Substitutions in a minibinder against a Sulfurovum transposase

The binder covers two patches on its target, a Sulfurovum transposase (possibly just one domain of it). One is a short helix and neighbouring strand toward the N-terminus. The other is a face of the C-terminal helix, where hydrophobic side chains run between charged ones.

Target sequence: MEKMTLKAYAIKHKMSMFNVVKLVKSGKVKSETVEEEGKNVVYVFEEADLELPAENDEAVNGEEKPAGLLKRVAALENEVALLRKEIKDLKKLL

Starting binder, 73 residues in four helices: SNAYKRMMEDLIPIARDYPNNASDIMADLASEMHRKADPGDRVAQSLIRMLRRMAGLPVGVAIEILQEIANVL

The predicted pose of the binder on its target:
Amino acid sequence: MEKMTLKAYAIKHKMSMFNVVKLVKSGKVKSETVEEEGKNVVYVFEEADLELPAENDEAVNGEEKPAGLLKRVAALENEVALLRKEIKDLKKLL
Amino acid sequence: SNAYKRMMEDLIPIARDYPNNASDIMADLASEMHRKADPGDRVAQSLIRMLRRMAGLPVGVAIEILQEIANVL
Repeated sequence: MEKMTLKAYAIKHKMSMFNVVKLVKSGKVKSETVEEEGKNVVYVFEEADLELPAENDEAVNGEEKPAGLLKRVAALENEVALLRKEIKDLKKLL
Repeated sequence: SNAYKRMMEDLIPIARDYPNNASDIMADLASEMHRKADPGDRVAQSLIRMLRRMAGLPVGVAIEILQEIANVL
């Protein structure tokens, strides 16, 4: 049984990661979550005759620089405001 | 209800259960919607833009916004 990341499985089977996760949640595809370096990594299993090279998804999301924190907070607040404006506009379409 | 509402509702538990993949999942879904949706479907185009923005946010913030979107739909 071959193990690969969600992203690798989606690419191999030419489907969105959203749909891969739906298959996992419905029980049609088996998965395992493994903690690696303080982060949870999701692996998906597939029956295969040949071992493929392992592809690791590394999330580089934990790095924050003190000098940039205020700038990051302001950027986040701006993005949320834009999203809420678009939600308001979406409501007008409905 | 509608298919877009269900899609956003399905995303919430997915982002919650797969936080390290949530950004990629949302960006990939936006790309799939872009390929499949009618360019004149203004609801779909709005959702595509918002998914792409949310993919750049901390997952907890994105989940909050997803709930707001689902509530409107």

Nothing here is measured: structures and outcomes are both computational predictions. Each round alters the parent, the best design so far. Substituted residues belong to the binder, and the residues they touch belong to the target.

1. Asn21Gln and Leu57Ile change loop residues that touch target Leu6 and Glu79, respectively. By the prediction, the pair appears to boost binding, and the variant becomes the parent. Gln21 adds contact with Val42 and a hydrogen bond to the Asn40 backbone, while Ile57 adds Leu76. Glutamine's extra reach may help, though either substitution could be responsible.

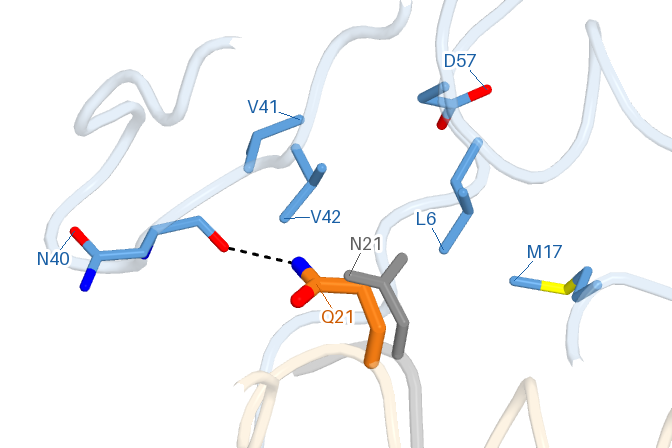
Asn21Gln near target Leu6, Asn40 and Val42, with the old side chain gray, the new one orange and target residues blue. Here and below, any dashes link polar atoms that lie close in one sampled model; the text goes by what most predictions agree on, which may be fewer bonds.

2. Met7Val and Asp10Val alter helix 1, where both old residues lie against target Phe18 and Asp10 forms a salt bridge with Lys22. One would expect this variant to bind more weakly, so the parent stays. Val7 only grazes Phe18, and Val10 keeps the ring contact but cannot pair with lysine. Lost reach and lost charge are both plausible causes.

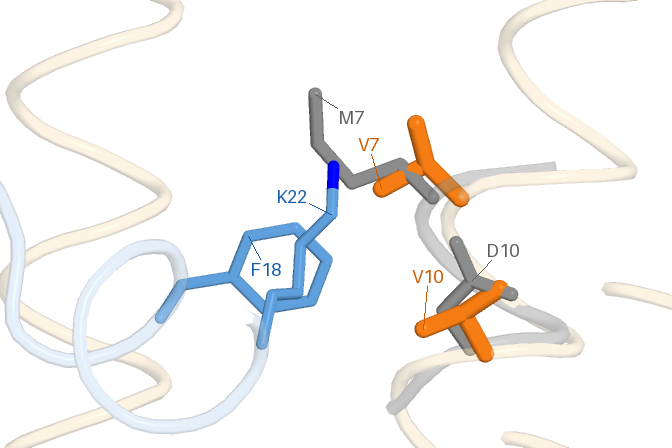
Asp10Val and Met7Val beside target Phe18 and Lys22.

3. Pro13Asp replaces a helix 1 residue that skims target Lys25, and Asn20Asp a loop residue hydrogen-bonded to the Asn40 backbone. The predicted effect on affinity is beneficial, and both are carried forward. Asp20 keeps that bond and now meets Lys39, Asp13 stays peripheral, and binder Glu64 pairs with target Arg84. Negative charge may suit the nearby lysines, and removing proline may steady the helix.

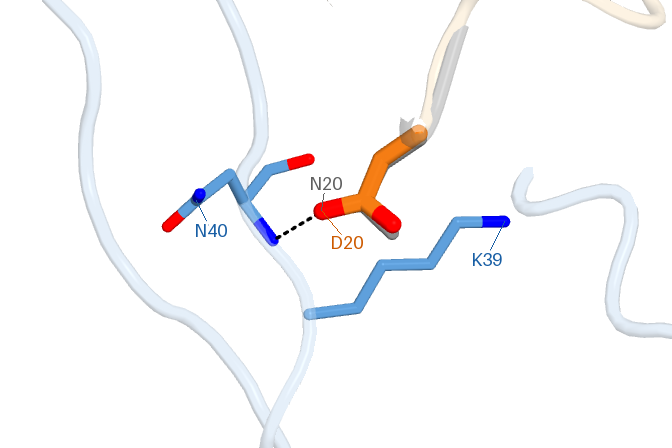
Asn20Asp beside target Lys39 and Asn40.

4. Asp28Thr, in helix 2, replaces a residue hydrogen-bonded to the target's Met17 backbone. In helix 3, Arg42Lys and Ser46Ile replace partners of Leu93 and Glu86. The modelled variant engages the target less strongly than the parent and is dropped. Lys42 retains Leu93, and Ile46 meets Asp89, Leu90 and Leu93, but the hydrogen bonds at 28 and 46 disappear. The added packing apparently does not compensate.

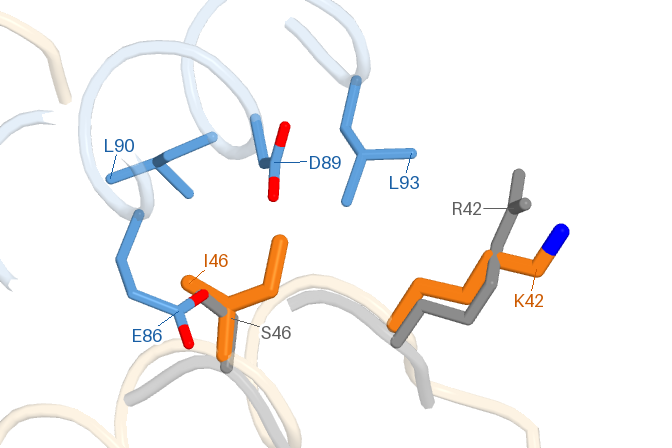
Ser46Ile and Arg42Lys with target Glu86, Asp89, Leu90 and Leu93.

5. Tyr18Ile changes a loop residue resting on target Val21 and Val42, Val43Ile a helix 3 residue on Leu90, and Ile65His a helix 4 residue on Leu83 and Arg84. Predicted binding improves, making this the parent. Ile18 keeps both valines, the larger Ile43 extends to Leu93 and Leu94, and His65 lies across Val80, Leu83 and Ile87. Binder Gln21 shifts to touch Val41 and hydrogen-bond to the Val42 backbone. Fuller coverage of the hydrophobic helix face is a likely contributor.

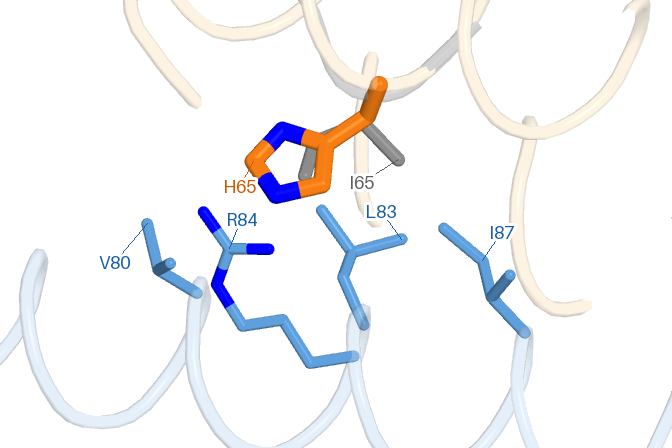
Ile65His among target Val80, Leu83, Arg84 and Ile87.

6. Gln21Ile replaces the residue bonded to the target's Val42 backbone, and Ser46Asn the one bonded to Glu86. Grafting them onto the parent greatly loosens its predicted grip, and neither is kept. Asn46 still bonds to Glu86 and also touches Leu90. Ile21 contacts Val42 but has no polar group to offer its backbone, making it the likelier cause.

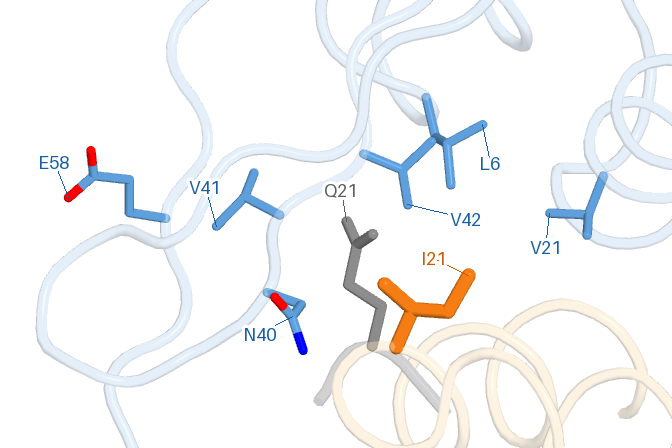
Gln21Ile near target Asn40, Val41 and Val42.

7. Leu29Phe changes a helix 2 contact with target Phe18. Arg53Lys changes a helix 3 residue that pairs with Glu79 and lies along Leu82 and Leu83. The pair appears to compromise computed binding severely and is discarded. Lys53 retains only Leu82, so the same charge does not reproduce arginine's salt bridge. Phe29 still meets Phe18, but binder Met7 loses it, possibly through crowding.

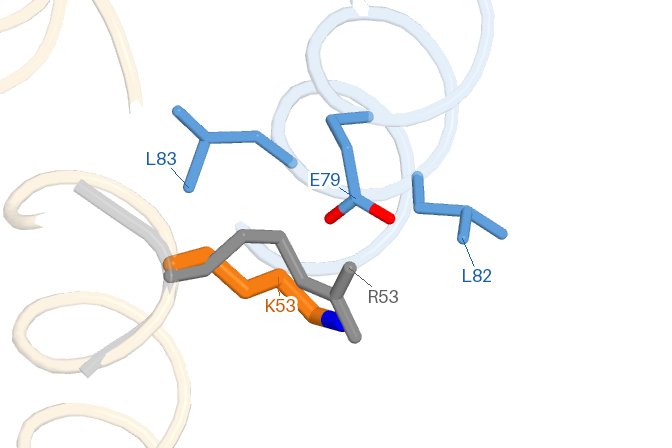
Arg53Lys with target Glu79, Leu82 and Leu83.

8. Ile14Phe, Gln21Ala and Ile69Leu replace, in order, a helix 1 contact with target Phe18 and Val21, the backbone bond to Val42, and a helix 4 contact with Ile87. One would expect far weaker binding, and the parent stands. Phe14 adds Lys22 and Lys25, and Leu69 keeps Ile87, but Ala21 has no lasting contact. Losing the link to the strand may outweigh the larger ring's extra coverage.

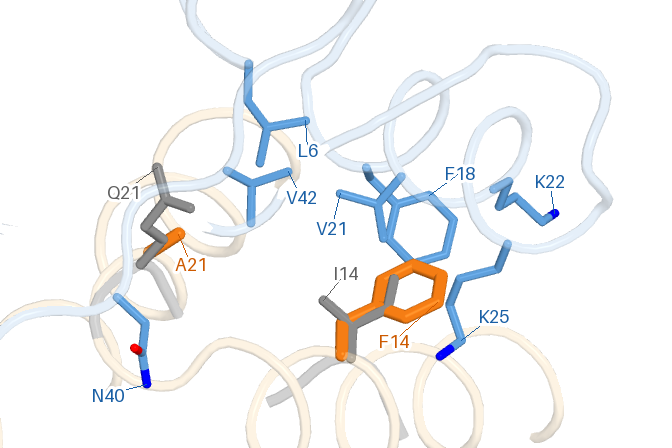
Ile14Phe and Gln21Ala near target Phe18, Val21, Lys22, Lys25 and Val42.

9. Gln21Leu alters the residue bonded to the target strand, and Ile43His the one spanning Leu90, Leu93 and Leu94. The expected effect on affinity is strongly detrimental, so both are dropped. Leu21 touches Val42 without a hydrogen bond, and the more polar His43 keeps only Leu94. Both patches lose contacts, and either loss could account for the result.

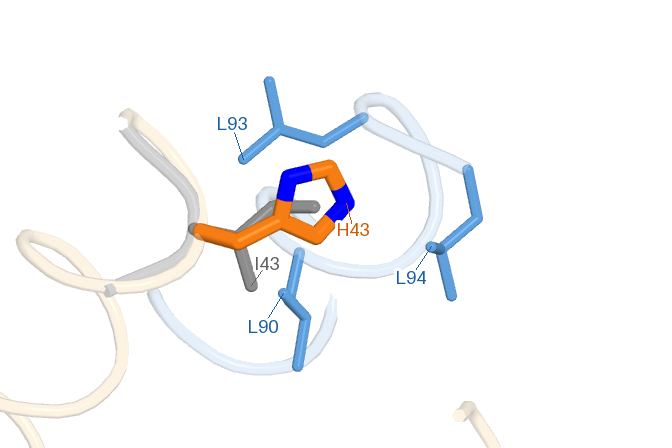
Ile43His with target Leu90, Leu93 and Leu94.

10. Gln21Asn shortens the residue bonded to target Val42. Met50Gln changes a helix 3 residue covering Leu83, Glu86 and Ile87, and Val72Ala a helix 4 residue on Leu90 and Lys91. In the prediction, the variant engages the target much less strongly and is set aside. Asn21 only brushes the strand, Gln50 loses Ile87, and Ala72 loses Leu90. Shorter or more polar side chains seem to leave these surfaces poorly covered.

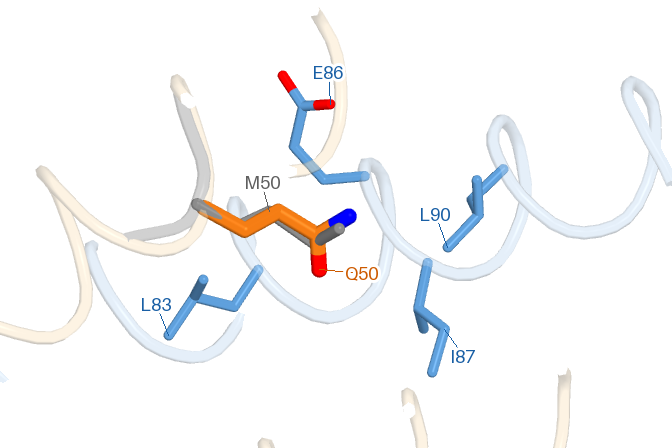
Met50Gln with target Leu83, Glu86, Ile87 and Leu90.

11. Ile43Tyr changes the contact with target Leu90, Leu93 and Leu94. Glu68Met replaces a helix 4 residue that pairs with Arg84 and touches Ile87. Computed binding deteriorates, and the parent remains. Tyr43 keeps those leucines and Met68 keeps Ile87. The lost salt bridge is the clearest suspect, even though binder His65 gains a hydrogen bond to Arg84.

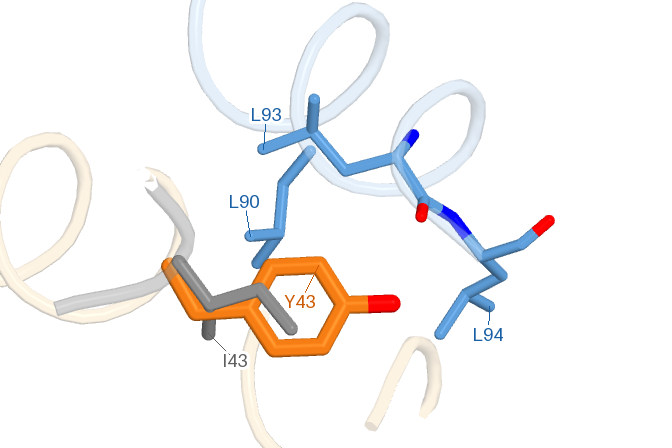
Ile43Tyr with target Leu90, Leu93 and Leu94.

12. Met7Leu, Met50Phe and Glu68Leu replace residues touching, respectively, target Phe18, the Leu83–Glu86–Ile87 cluster, and Arg84 with Ile87. Introducing them loosens the predicted grip, and none is retained. Leu7 keeps Phe18, but Phe50 holds only Leu83 and Leu68 has no salt bridge. Binder Arg53 and Met54 also lose Leu83, suggesting that a rigid ring fits here less well than flexible methionine.

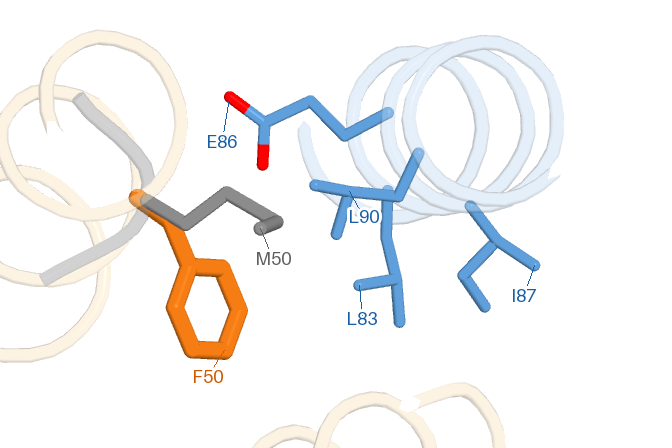
Met50Phe with target Leu83, Glu86, Ile87 and Leu90.

13. Asp28Val replaces the residue bonded to the target's Met17 backbone, and His65Trp the one lying on Val80, Leu83 and Ile87. By the prediction, binding appears badly compromised, and the variant is discarded. The model cannot place it reliably, so no contacts can explain the result. On chemistry alone, valine cannot make aspartate's hydrogen bond and tryptophan may be too bulky.

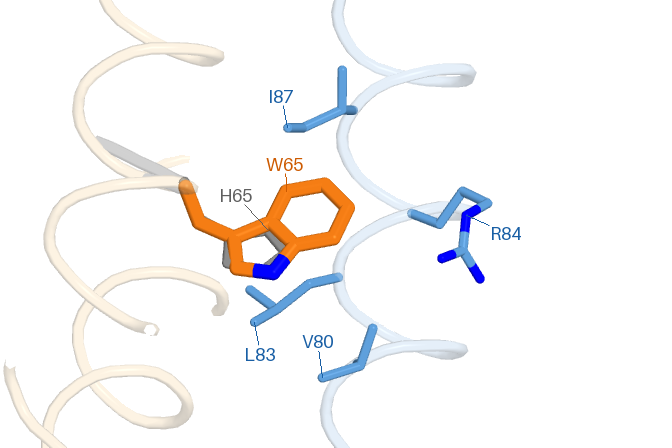
His65Trp near target Val80, Leu83, Arg84 and Ile87.

14. Ala15Leu changes a helix 1 residue with no lasting target contact, and Gln21Asn the one bonded to Val42. One would expect much weaker binding than with the parent, which stays. Leu15 remains off the interface, Asn21 leaves the strand for Met17, and binder Asp28 loses its bond to the Met17 backbone. This points to position 21, although Leu15 could disturb the binder's own packing.

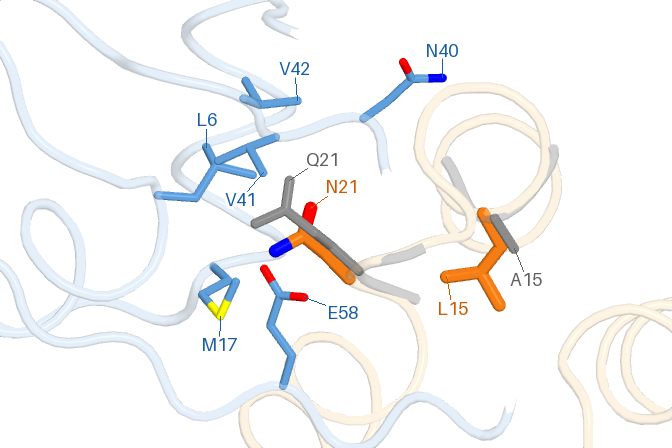
Gln21Asn and Ala15Leu with target Met17, Asn40, Val41 and Val42.

15. Asp24Val changes a helix 2 contact with target Met17, and Leu73Phe the terminal residue on Leu90 and Leu94. Essentially no effect on affinity is expected, and the parent is kept. Both new residues retain the old partners, and binder Val72 gains Leu94. These positions seem to supply packing that other side chains can also provide.

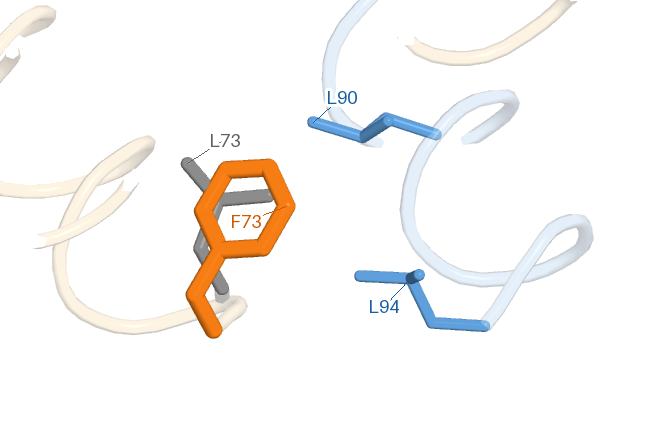
Leu73Phe with target Leu90 and Leu94.

16. Asp20Asn and Gln21Asn alter adjacent residues bonded to the backbones of target Asn40 and Val42. The variant is predicted to engage the target far less strongly and is dropped. Both asparagines make only glancing contact, and both bonds vanish. Asn20 made its bond in earlier designs, even beside Asn21, so the loss may depend on later changes around this loop.

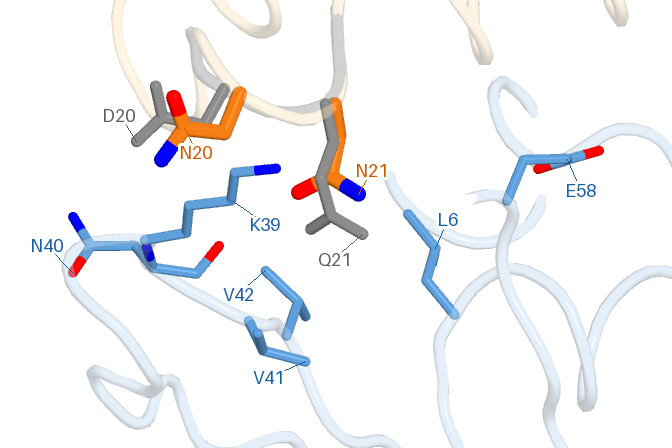
Gln21Asn and Asp20Asn along target Lys39, Asn40, Val41 and Val42.

17. Asp28Gly and Glu68Gln replace the acidic partners of the target's Met17 backbone and Arg84. Modelled binding deteriorates sharply, and neither is kept. Gly28 only skims Ser16, and Gln68 grazes Ile87 without a salt bridge. Each patch loses a polar anchor, and glycine may also destabilize helix 2.

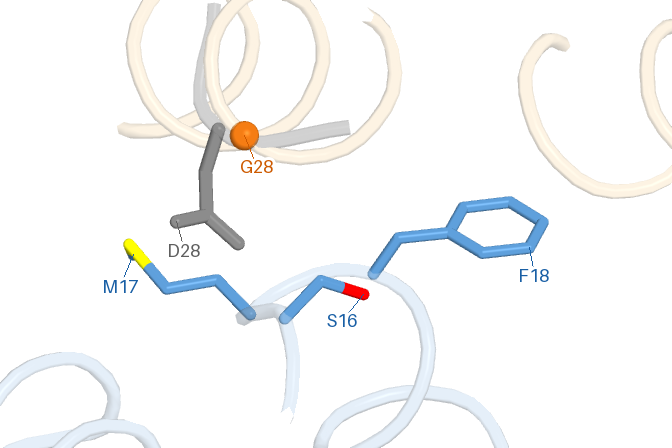
Asp28Gly near target Ser16, Met17 and Phe18.

The best design is the parent from round 5, carrying Pro13Asp, Tyr18Ile, Asn20Asp, Asn21Gln, Val43Ile, Leu57Ile and Ile65His. It is predicted to bind far better than the start, with a confidently modelled interface.

Final sequence: SNAYKRMMEDLIDIARDIPDQASDIMADLASEMHRKADPGDRIAQSLIRMLRRMAGIPVGVAIEHLQEIANVL

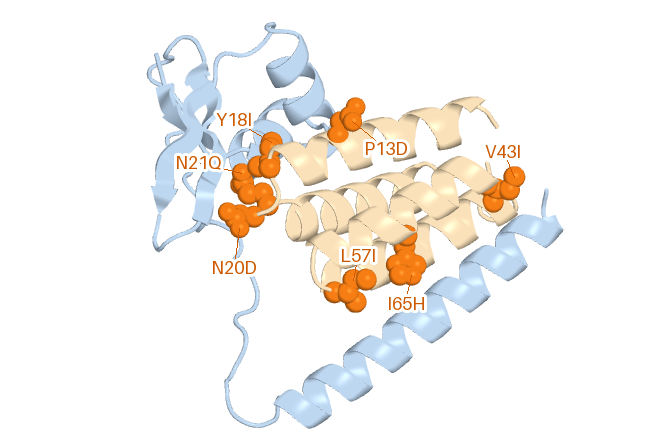
The whole final complex, with the target pale blue, the binder pale orange and side chains that differ from the start as orange spheres.

Because substitutions always come in groups, preferences at single positions are inferences. On the N-terminal patch, the predictions favor hydrophobic binder residues at 7, 11, 14, 25 and 29 around target Phe18, with Asp10 and Asp17 pairing with target Lys22 and Lys25. They also favor polar side chains that reach the target backbone: Asp20 to Asn40, Gln21 to Val42 and Asp28 to Met17.

On the C-terminal helix, they favor binder Ile43, Met50, Ile57, His65 and Val72 along the hydrophobic face. Beside it, binder Arg53 pairs with target Glu79, Ser46 and Arg49 with Glu86, and Glu68 with Arg84. Binder positions 24 and 73 appear tolerant.

The predictions argue against shortening Gln21 or making it hydrophobic, against removing the carboxylates at 10, 28 and 68, and against lysine at 53. Variants with histidine or tyrosine at 43, glutamine or phenylalanine at 50, or tryptophan at 65 also fare worse. Extra bulk or hydrophobic contact is not expected to make up for a lost polar anchor.